Designing a minibinder against the L-amino acid N-acyltransferase YncA

The target, YncA from Pseudokineococcus: MLLRPRRDEDLPAVVEVLRAVHAADDYPSRWPDDPAGWMSLPGLHGAWVAVAPTDGAVVGHVALVAPARLPEGPPAGGPGTAEVVRLLVAPDRRRSGVGSLLLAEAVAAARADGLDVDLQVVAGSGAVDVYARLGWVETRRHAASWVGADGVPPQVVRMAPPGRAAAEAAR

The starting binder, 81 residues long: MEFLRQFFGRPFTPENSREAKRLFRRFLRDYESGRYLDYDDYEARLAVYVAVAFYWYLREHAEDEADRALAEALREFALSQ

Folding the sequences together gives this model.
Amino acid sequence: MLLRPRRDEDLPAVVEVLRAVHAADDYPSRWPDDPAGWMSLPGLHGAWVAVAPTDGAVVGHVALVAPARLPEGPPAGGPGTAEVVRLLVAPDRRRSGVGSLLLAEAVAAARADGLDVDLQVVAGSGAVDVYARLGWVETRRHAASWVGADGVPPQVVRMAPPGRAAAEAAR
Amino acid sequence: MEFLRQFFGRPFTPENSREAKRLFRRFLRDYESGRYLDYDDYEARLAVYVAVAFYWYLREHAEDEADRALAEALREFALSQ
């Protein structure tokens, strides 16, 4: 699997990965009116795609967003923390390590720019266990500032990556 | 929520700031009254980023106390997210 920075011309293929994920997982729970725009989030710091070397097909995606800057810094994660968002793997390429490679690339890129990294996952989604097996550690829980499909703010778990030494040992 | 998209990625200017002030005052009233119960994580992120961008504009260009109060309300909104 080849990882590279996302280009604007990748967005149609990324949207097709999102469509496949939506069909498989009901994520996002409401299909966006502008899917390409939904993938190009406010505060985008970087985005990467995984491409199959055989035919160049996009099979995965990850992005980093930087928090909006206020004089006090953000309330969670502290100043200089980037968030991993929009981690997607085509359903037929799951269990091949693509997700962990994309995640490691995003973390390495953030750290190269002097940023800490976190992410959030919906409690009870099963994703907490996936990230925990990769050495990520829960740091807090809180209600989302947004609502799910049932109109209720879900509980979210924020997680931080393993330290650099721990990450190297886990390889 | 559609108004947030028109300001995303675009600089605030004296020309557009009058409408932006009106729209953000309405947004904050509606948010505090619970009218935005159905927006998703993208919309929440968009609201914070546009609000913070307008906060910084008002920090530089506030003309009166109402502008400064709006800047403070935007800051408080963003911090509560």
């Amino acid at each position: 699997m080849l990882l590279r920075p996302r280009r604007d011309e990748d967005l149609p293929a990324v949207v097709e990965v999102l469509r496949a994920v939506h069909a498989a997982d009901d994520y996002p729970s409401r299909w966006p009116d502008d899917p390409a725009g939904w993938m190009s989030l406010p505060g985008l710091h970087g985005a990467w795609v995984a491409v199959a070397p055989t035919d160049g097909a996009v099979v995965g995606h990850v992005a980093l967003v930087a928090p909006a800057r206020l004089p006090e810094g953000p309330p969670a994660g502290g100043p200089g923390t980037a968030e991993v968002v929009r981690l997607l793997v085509a359903p037929d390429r799951r269990r091949s390590g693509v997700g962990s490679l994309l995640l490691a690339e995003a973390v390495a890129a953030a750290r190269a720019d002097g940023l800490d990294v976190d992410l959030q996952v919906v409690a009870g989604s099963g994703a907490v266990d996936v990230y925990a097996r990769l050495g990520w550690v829960e740091t807090r829980r809180h209600a989302a500032s947004w609502v799910g499909a049932d109109g209720v703010p879900p509980q979210v778990v924020r997680m931080a990556p393993p330290g650099r030494a721990a990450a190297e040992a886990a390889r | 929520m559609e108004f947030l998209r028109q300001f995303f990625g675009r600089p605030f200017t004296p020309e557009n700031s009058r409408e932006a002030k009106r729209l953000f005052r309405r947004f904050l009233r509606d948010y505090e009254s619970g009218r935005y119960l159905d927006y998703d994580d993208y919309e929440a992120r968009l609201a914070v980023y546009v609000a913070v961008a307008f906060y910084w504009y008002l920090r530089e260009h506030a003309e009166d106390e109402a502008d400064r109060a709006l800047a403070e309300a935007l800051r408080e909104f963003a911090l509560s997210q």

The site is made mostly of target loops: Arg30, Leu41 to Gly43, Ala68 to Pro75, and Ala144 to Val147. Helical Trp38 and the charged residues Glu83, Arg86 and Arg158 also belong to it. All structures and binding effects here are inferred by computation, and none has been observed. Each step mutates the parent sequence, the best design up to that point, beginning with a binder that the model cannot place reliably on the target.

Step 1 makes Asp38→Phe and Arg59→Lys, and computed binding goes up sharply. The binder now has a defined position. Its loop residue Phe38 lies against target Ser145 and Trp146 and forms a backbone hydrogen bond with Val147, while Lys59 in helix 3 makes no lasting contact. An aromatic ring plausibly suits the tryptophan surface better than a carboxylate, though the mutations are not tested separately. Both enter the parent sequence.

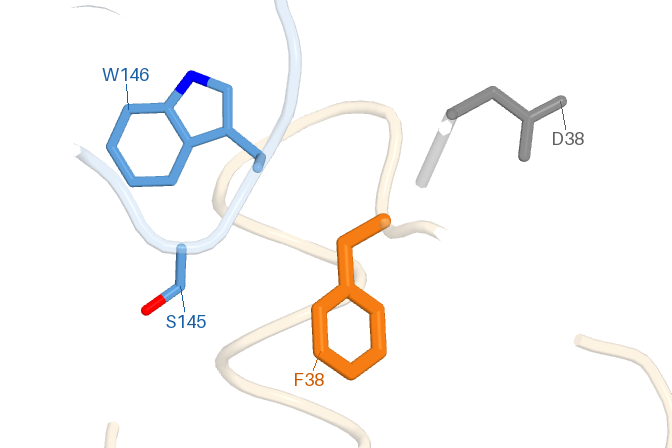
Asp38→Phe beside target Ser145 and Trp146, with the old binder laid onto the new pose, the old side chain gray, the new one orange and target residues blue. Here and below, any dashes link polar atoms that lie close in one sampled model; the text goes by what most predictions agree on, which may be fewer bonds.

In step 2, Tyr49→Leu and Trp56→Tyr, both in helix 3, bring computed binding down. Tyr49 covers target Pro42 and Gly43, whereas leucine reaches only the proline. Tyr56 keeps tryptophan's hydrogen bond to the backbone of target Arg69 and its contact with Leu70 and Pro71, but no longer rests against Arg69. Either loss of coverage could matter, and neither mutation is kept.

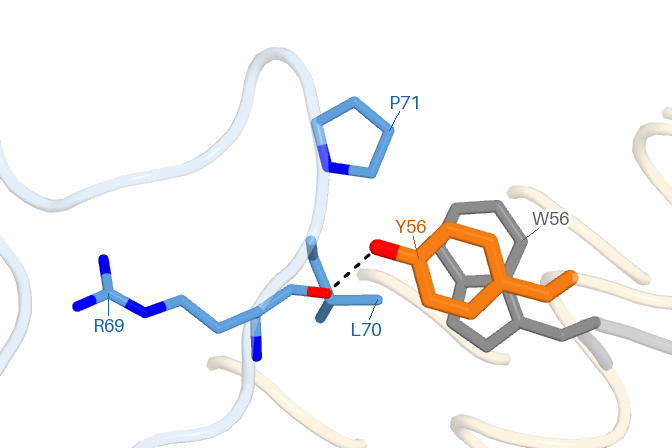
Trp56→Tyr with target Arg69, Leu70 and Pro71.

Step 3 pairs Trp56→Gln with Leu79→Ser, and computed binding holds about level. Glutamine retains the hydrogen bond to the target's Arg69 backbone but gives up the ring's packing, and Ser79 in helix 4 only grazes target Leu70. These hydrophobic contacts appear dispensable here, which points to position 49 as the likelier cost in step 2. The parent sequence stays.

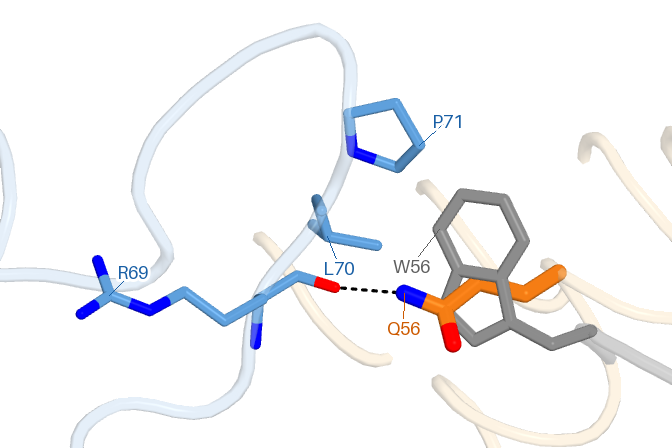
Trp56→Gln next to target Arg69, Leu70 and Pro71.

With Phe38→His and Asp41→Glu in step 4, computed binding goes down steeply. Histidine still meets target Trp146 but loses the Ser145 contact and the backbone bond to Val147. Glu41, early in helix 3, preserves aspartate's salt bridge to target Arg86 and its contact with Trp146. The smaller, more polar ring at 38 is thus the more visible problem, although the longer acid may also fit poorly. Both are dropped.

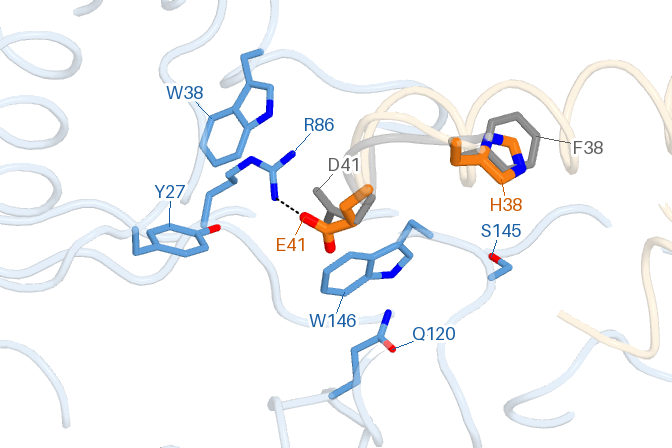
Asp41→Glu and Phe38→His among target Trp38, Arg86, Ser145 and Trp146.

Step 5 tries Asp41→Ser and Lys59→Arg, and computed binding goes down. Serine stays against target Trp146 but has no charge to pair with Arg86. Arg59 gains contact with target Pro71 and a salt bridge to Glu72, yet the pair falls short and is discarded. The bridge to Arg86 seems the more valuable one.

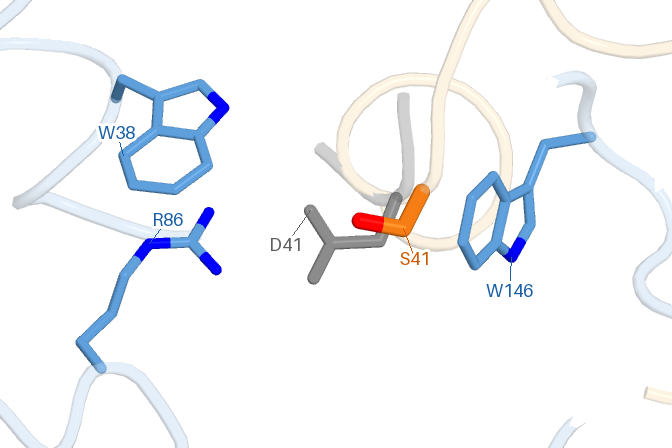
Asp41→Ser near target Trp38, Arg86 and Trp146.

Computed binding goes up in step 6, with Phe8→Lys and Tyr49→Phe. Loop residue 8 gives up its contact with target Pro42, and Phe49 covers Pro42 and Gly43 just as tyrosine does. Elsewhere, binder Leu37 settles against target Val147 and Pro153, and Phe38 adds a backbone bond to Ser145. Those shifts also occur in step 5, so the contacts do not clearly explain the gain. Both mutations are carried forward.

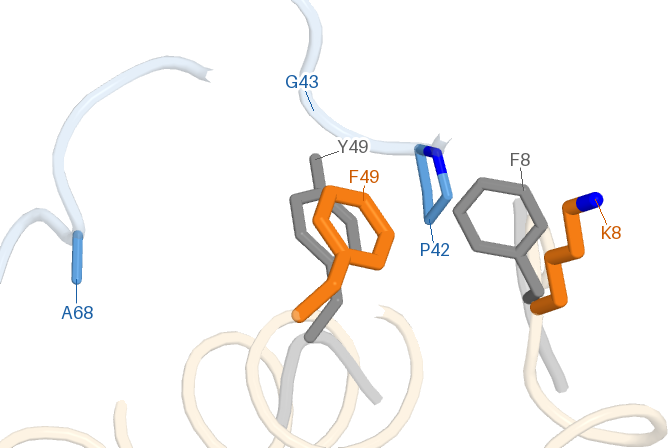
Tyr49→Phe and Phe8→Lys with target Pro42, Gly43 and Ala68.

Step 7 introduces Tyr39→Met and Phe49→Ile, with a large drop in computed binding. In the binder's loop, Tyr39 lies along target Arg30 and hydrogen-bonds to it through both side chain and backbone; methionine keeps only the backbone link. Ile49 merely brushes target Pro42 and Gly43. Flat rings generally sit well against arginine, proline and glycine, so both losses may count. The parent sequence is unchanged.

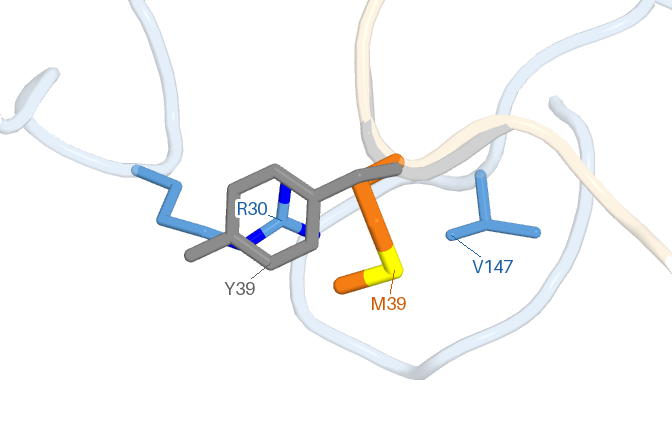
Tyr39→Met beside target Arg30 and Val147.

In step 8, Asp41→Tyr and Phe49→Tyr send computed binding far down. Tyr41 adds contact with target Leu41 and a hydrogen bond to Glu83, and Tyr49 reaches target Ala68 and the Ala66 backbone. However, the bridge to target Arg86 is gone, and binder Arg45 shifts and loses its own salt bridge to Glu83. The added contacts apparently cannot replace these charge pairs, and neither mutation is retained.

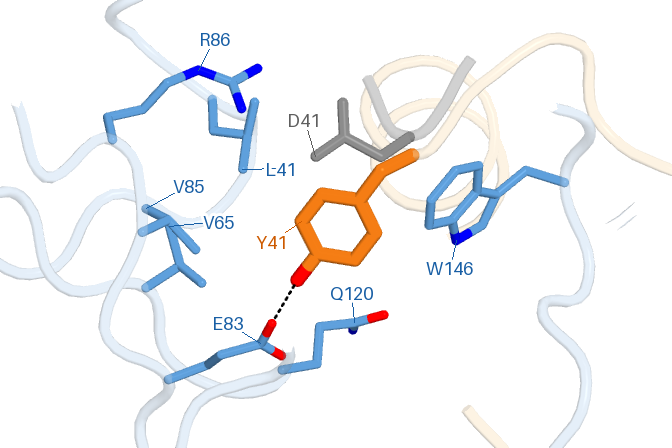
Asp41→Tyr among target Leu41, Glu83, Arg86 and Trp146.

Step 9 makes Asp41→Trp and Phe49→Trp, and computed binding again goes down heavily. Trp41 spreads over target Leu41, Val85, Arg86 and Trp146, while Trp49 extends to target Ala68. The salt bridges from binder positions 41 and 45 both vanish, suggesting that bulk at 41 disrupts the neighboring charge pair as well as its own. This design is set aside.

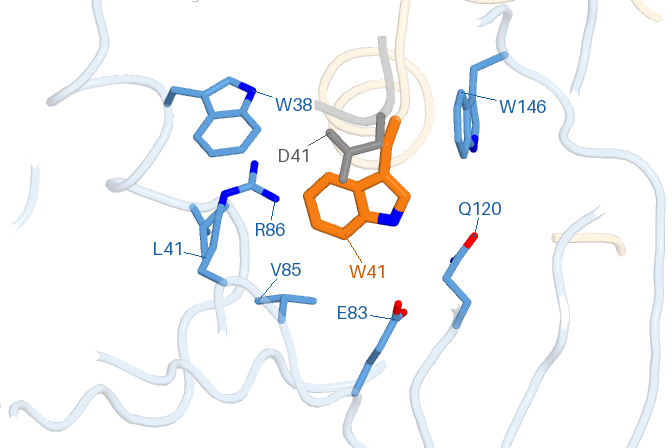
Asp41→Trp with target Leu41, Glu83, Val85, Arg86 and Trp146.

Step 10 combines Tyr55→Lys, Trp56→Phe, Arg75→Phe and Gln81→Arg, and computed binding goes down by a wide margin. Binder positions 55, 56 and 75 all let go of the target's Arg69 to Pro71 stretch, losing hydrophobic contact and hydrogen bonds to its backbone. At the binder's C-terminus, arginine fails to reproduce glutamine's hydrogen bonds to target Ser145 and Arg158. The cost cannot be assigned to one mutation, and none is kept.

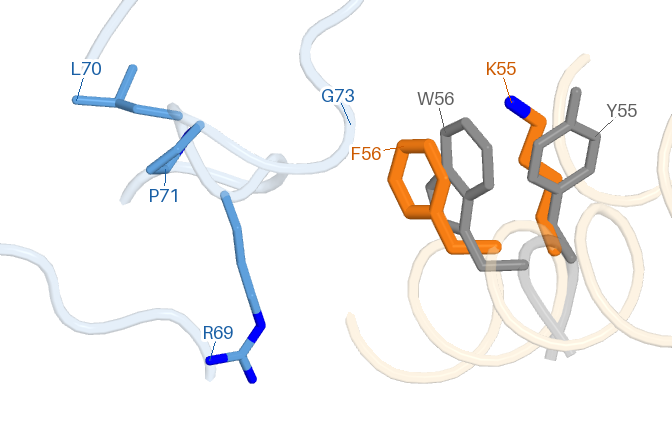
Trp56→Phe and Tyr55→Lys near target Arg69, Leu70 and Pro71.

Phe49→Tyr and Gln81→His, in step 11, take computed binding down. Tyr49 holds target Pro42 but not Gly43, and His81 loses the bonds to target Ser145 and Arg158. The binder's loop also gives up its backbone bonds to target Ser145 and Arg30. The result fits a preference for phenylalanine at 49 or glutamine at 81 without separating them, and the parent sequence stands.

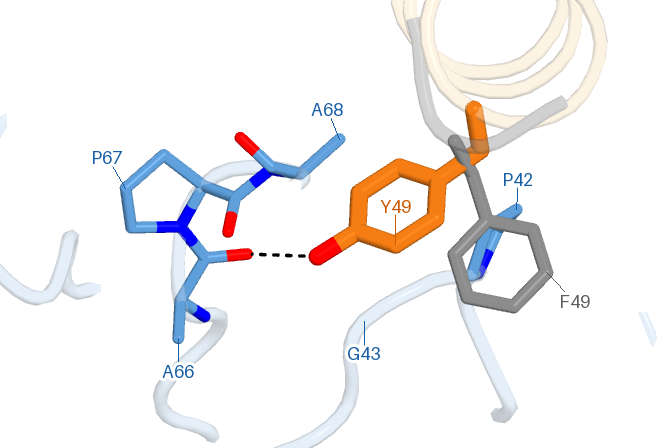
Phe49→Tyr beside target Pro42, Gly43 and Ala68.

For Tyr39→Asp and Tyr55→Trp in step 12, computed binding goes down markedly. Aspartate might seem a natural partner for target Arg30, but it forms no salt bridge and retains only the backbone bond. Trp55 covers target Leu70 and Pro71 as tyrosine does, so the missing tyrosine at 39 is the likelier cause. Both mutations are left behind.

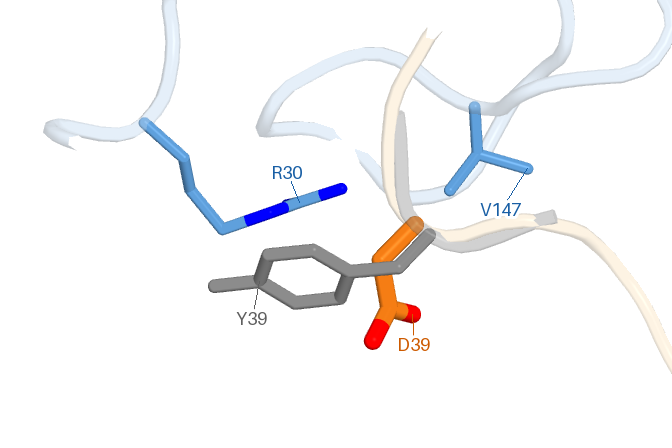
Tyr39→Asp with target Arg30 and Val147.

Step 13 brings Arg26→Glu, Leu37→Tyr, Tyr55→Ile and Glu63→Lys, and computed binding goes up. Tyr37 meets the same target residues as leucine, namely Ser145, Val147 and Pro153, and Ile55 takes over the contact with target Leu70 and Pro71. Positions 26 and 63 stay off the interface. Binder Leu46, Lys59 and Leu79 gain contact with target Pro42, Pro71 and Pro75, respectively. A snugger overall fit is plausible, but no single mutation can be credited. All four join the parent sequence.

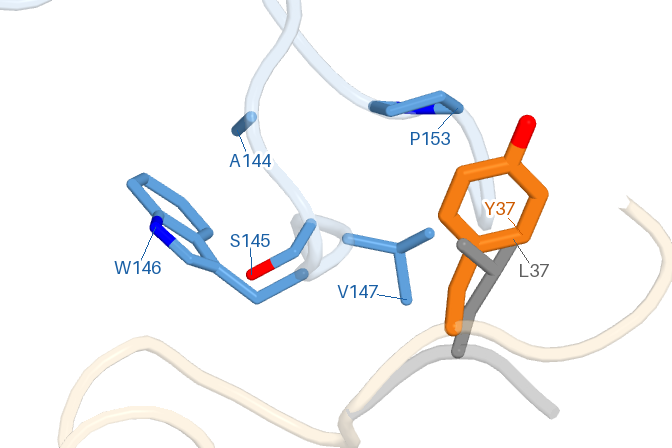
Leu37→Tyr among target Ser145, Trp146, Val147 and Pro153.

Step 14, Tyr37→Phe with Arg75→Lys, leaves computed binding essentially unchanged. Phe37 keeps tyrosine's contacts, and Lys75 stays against target Leu70 while losing arginine's salt bridge to Glu72. Neither the hydroxyl nor that bridge appears to contribute much. The parent sequence is retained.

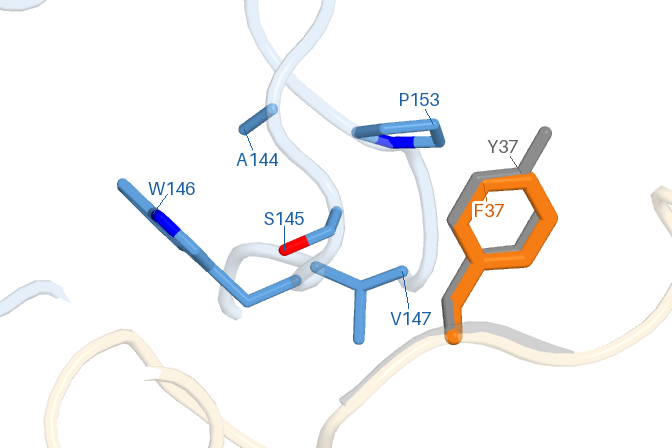
Tyr37→Phe next to target Ser145, Trp146, Val147 and Pro153.

In step 15, Tyr39→Val and Asp40→Asn move computed binding down. Valine keeps the backbone bond and some contact with target Arg30 but cannot hydrogen-bond through its side chain. Asn40 loses the hydrogen bond that aspartate makes to target Trp38 in this parent. Binder Tyr37 and Phe38 also lose contacts with target Ser145, suggesting that the loop's residues hold one another in place. Neither mutation is adopted.

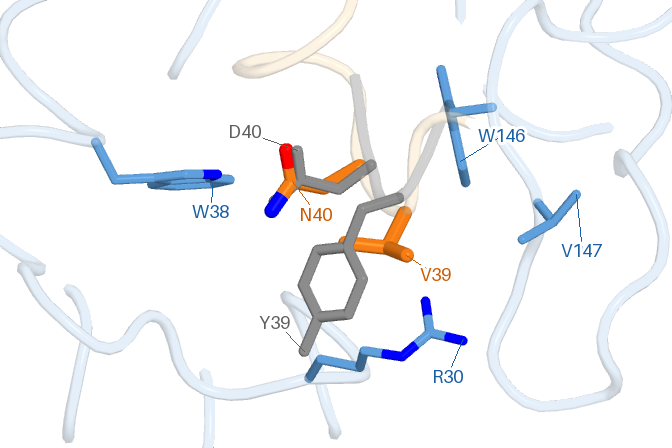
Tyr39→Val and Asp40→Asn near target Arg30, Trp38, Trp146 and Val147.

Step 16 makes Phe38→His, Ala44→Arg, Leu46→Ile and Phe49→Met, and computed binding goes down a long way. His38 leaves the target's Ser145 to Val147 segment, and binder Tyr39 detaches from Arg30. In helix 3, Arg44 only skims target Glu83 and Gln120, Ile46 loses Pro42, and Met49 loses Gly43. Histidine at 38 again accompanies a large loss, though the other mutations may share in it. All are rejected.

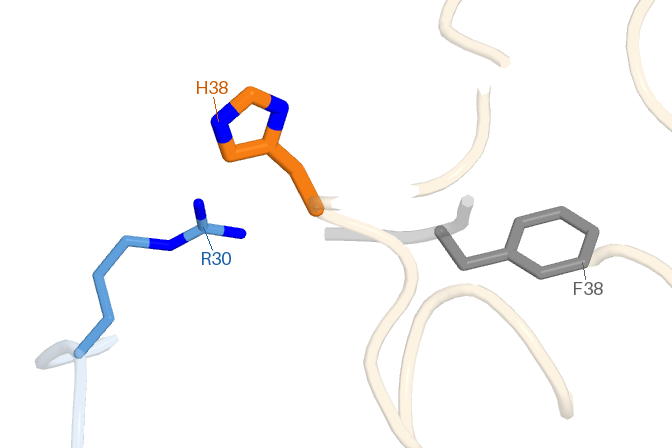
Phe38→His with target Arg30, the old binder laid onto the new pose.

With Tyr37→Ala, Tyr39→Trp, Arg45→His and Lys59→Tyr in step 17, computed binding goes down sharply. Ala37 hardly reaches the target, Trp39 loses the hydrogen bonds to target Arg30, and His45 gives up target Leu41 and the Glu83 salt bridge. Tyr59 gains a hydrogen bond to target Glu72, which seems small compensation for losses across the loop and helix 3. None of these is carried forward.

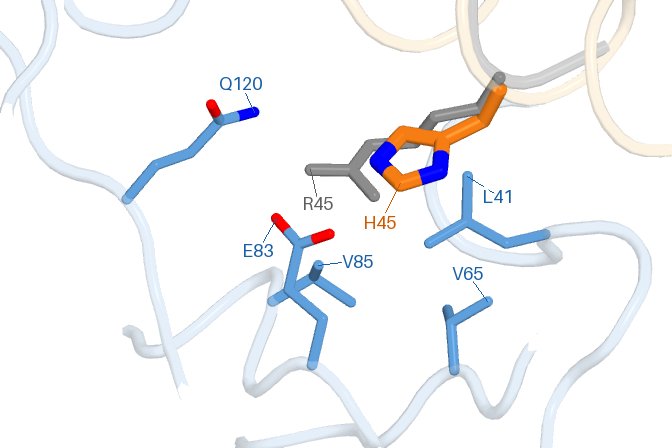
Arg45→His among target Leu41, Val65, Glu83 and Val85.

The best design overall comes from step 13. It carries the mutations of steps 1, 6 and 13, has a confidently modelled interface, and stands far above the start in computed binding.

Its sequence: MEFLRQFKGRPFTPENSREAKRLFREFLRDYESGRYYFYDDYEARLAVFVAVAFIWYLKEHAKDEADRALAEALREFALSQ

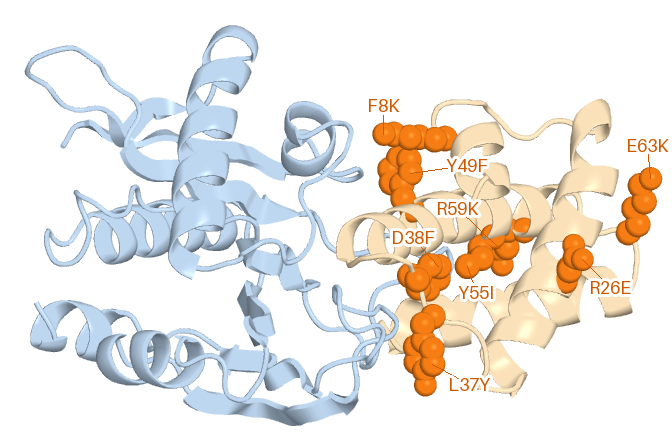
The whole final complex, with the target pale blue, the binder pale orange and side chains that differ from the start as orange spheres.

The predictions favor a binder that grips this target with the loop at positions 37 to 40 and the helix that follows, although every preference is inferred from mutations made in groups. Position 37 suits tyrosine or phenylalanine against target Val147 and Pro153. Position 38 favors phenylalanine against target Trp146, with its backbone bonded to Ser145 and Val147. Tyr39 offers target Arg30 both a ring and a hydrogen bond, and Asp40 reaches target Trp38. In helix 3, the favored charges are a short acid at 41 for target Arg86 and arginine at 45 for Glu83. Binder Tyr42, Leu46 and Phe49 cover the target's Leu41 to Gly43 loop, and Gln81 supplies hydrogen bonds to target Ser145 and Arg158.

The target's Arg69 to Glu72 loop appears more tolerant. The predictions favor keeping a hydrophobic side chain at binder position 55 and a hydrogen-bond donor at 56, while salt bridges to target Glu72 show no clear benefit. They argue against histidine at 38, replacing Tyr39, bulky or uncharged residues at 41, and nonaromatic residues at 49. Above all, added contact surface does not improve computed binding here when it comes at the expense of the salt bridges to target Arg86 and Glu83.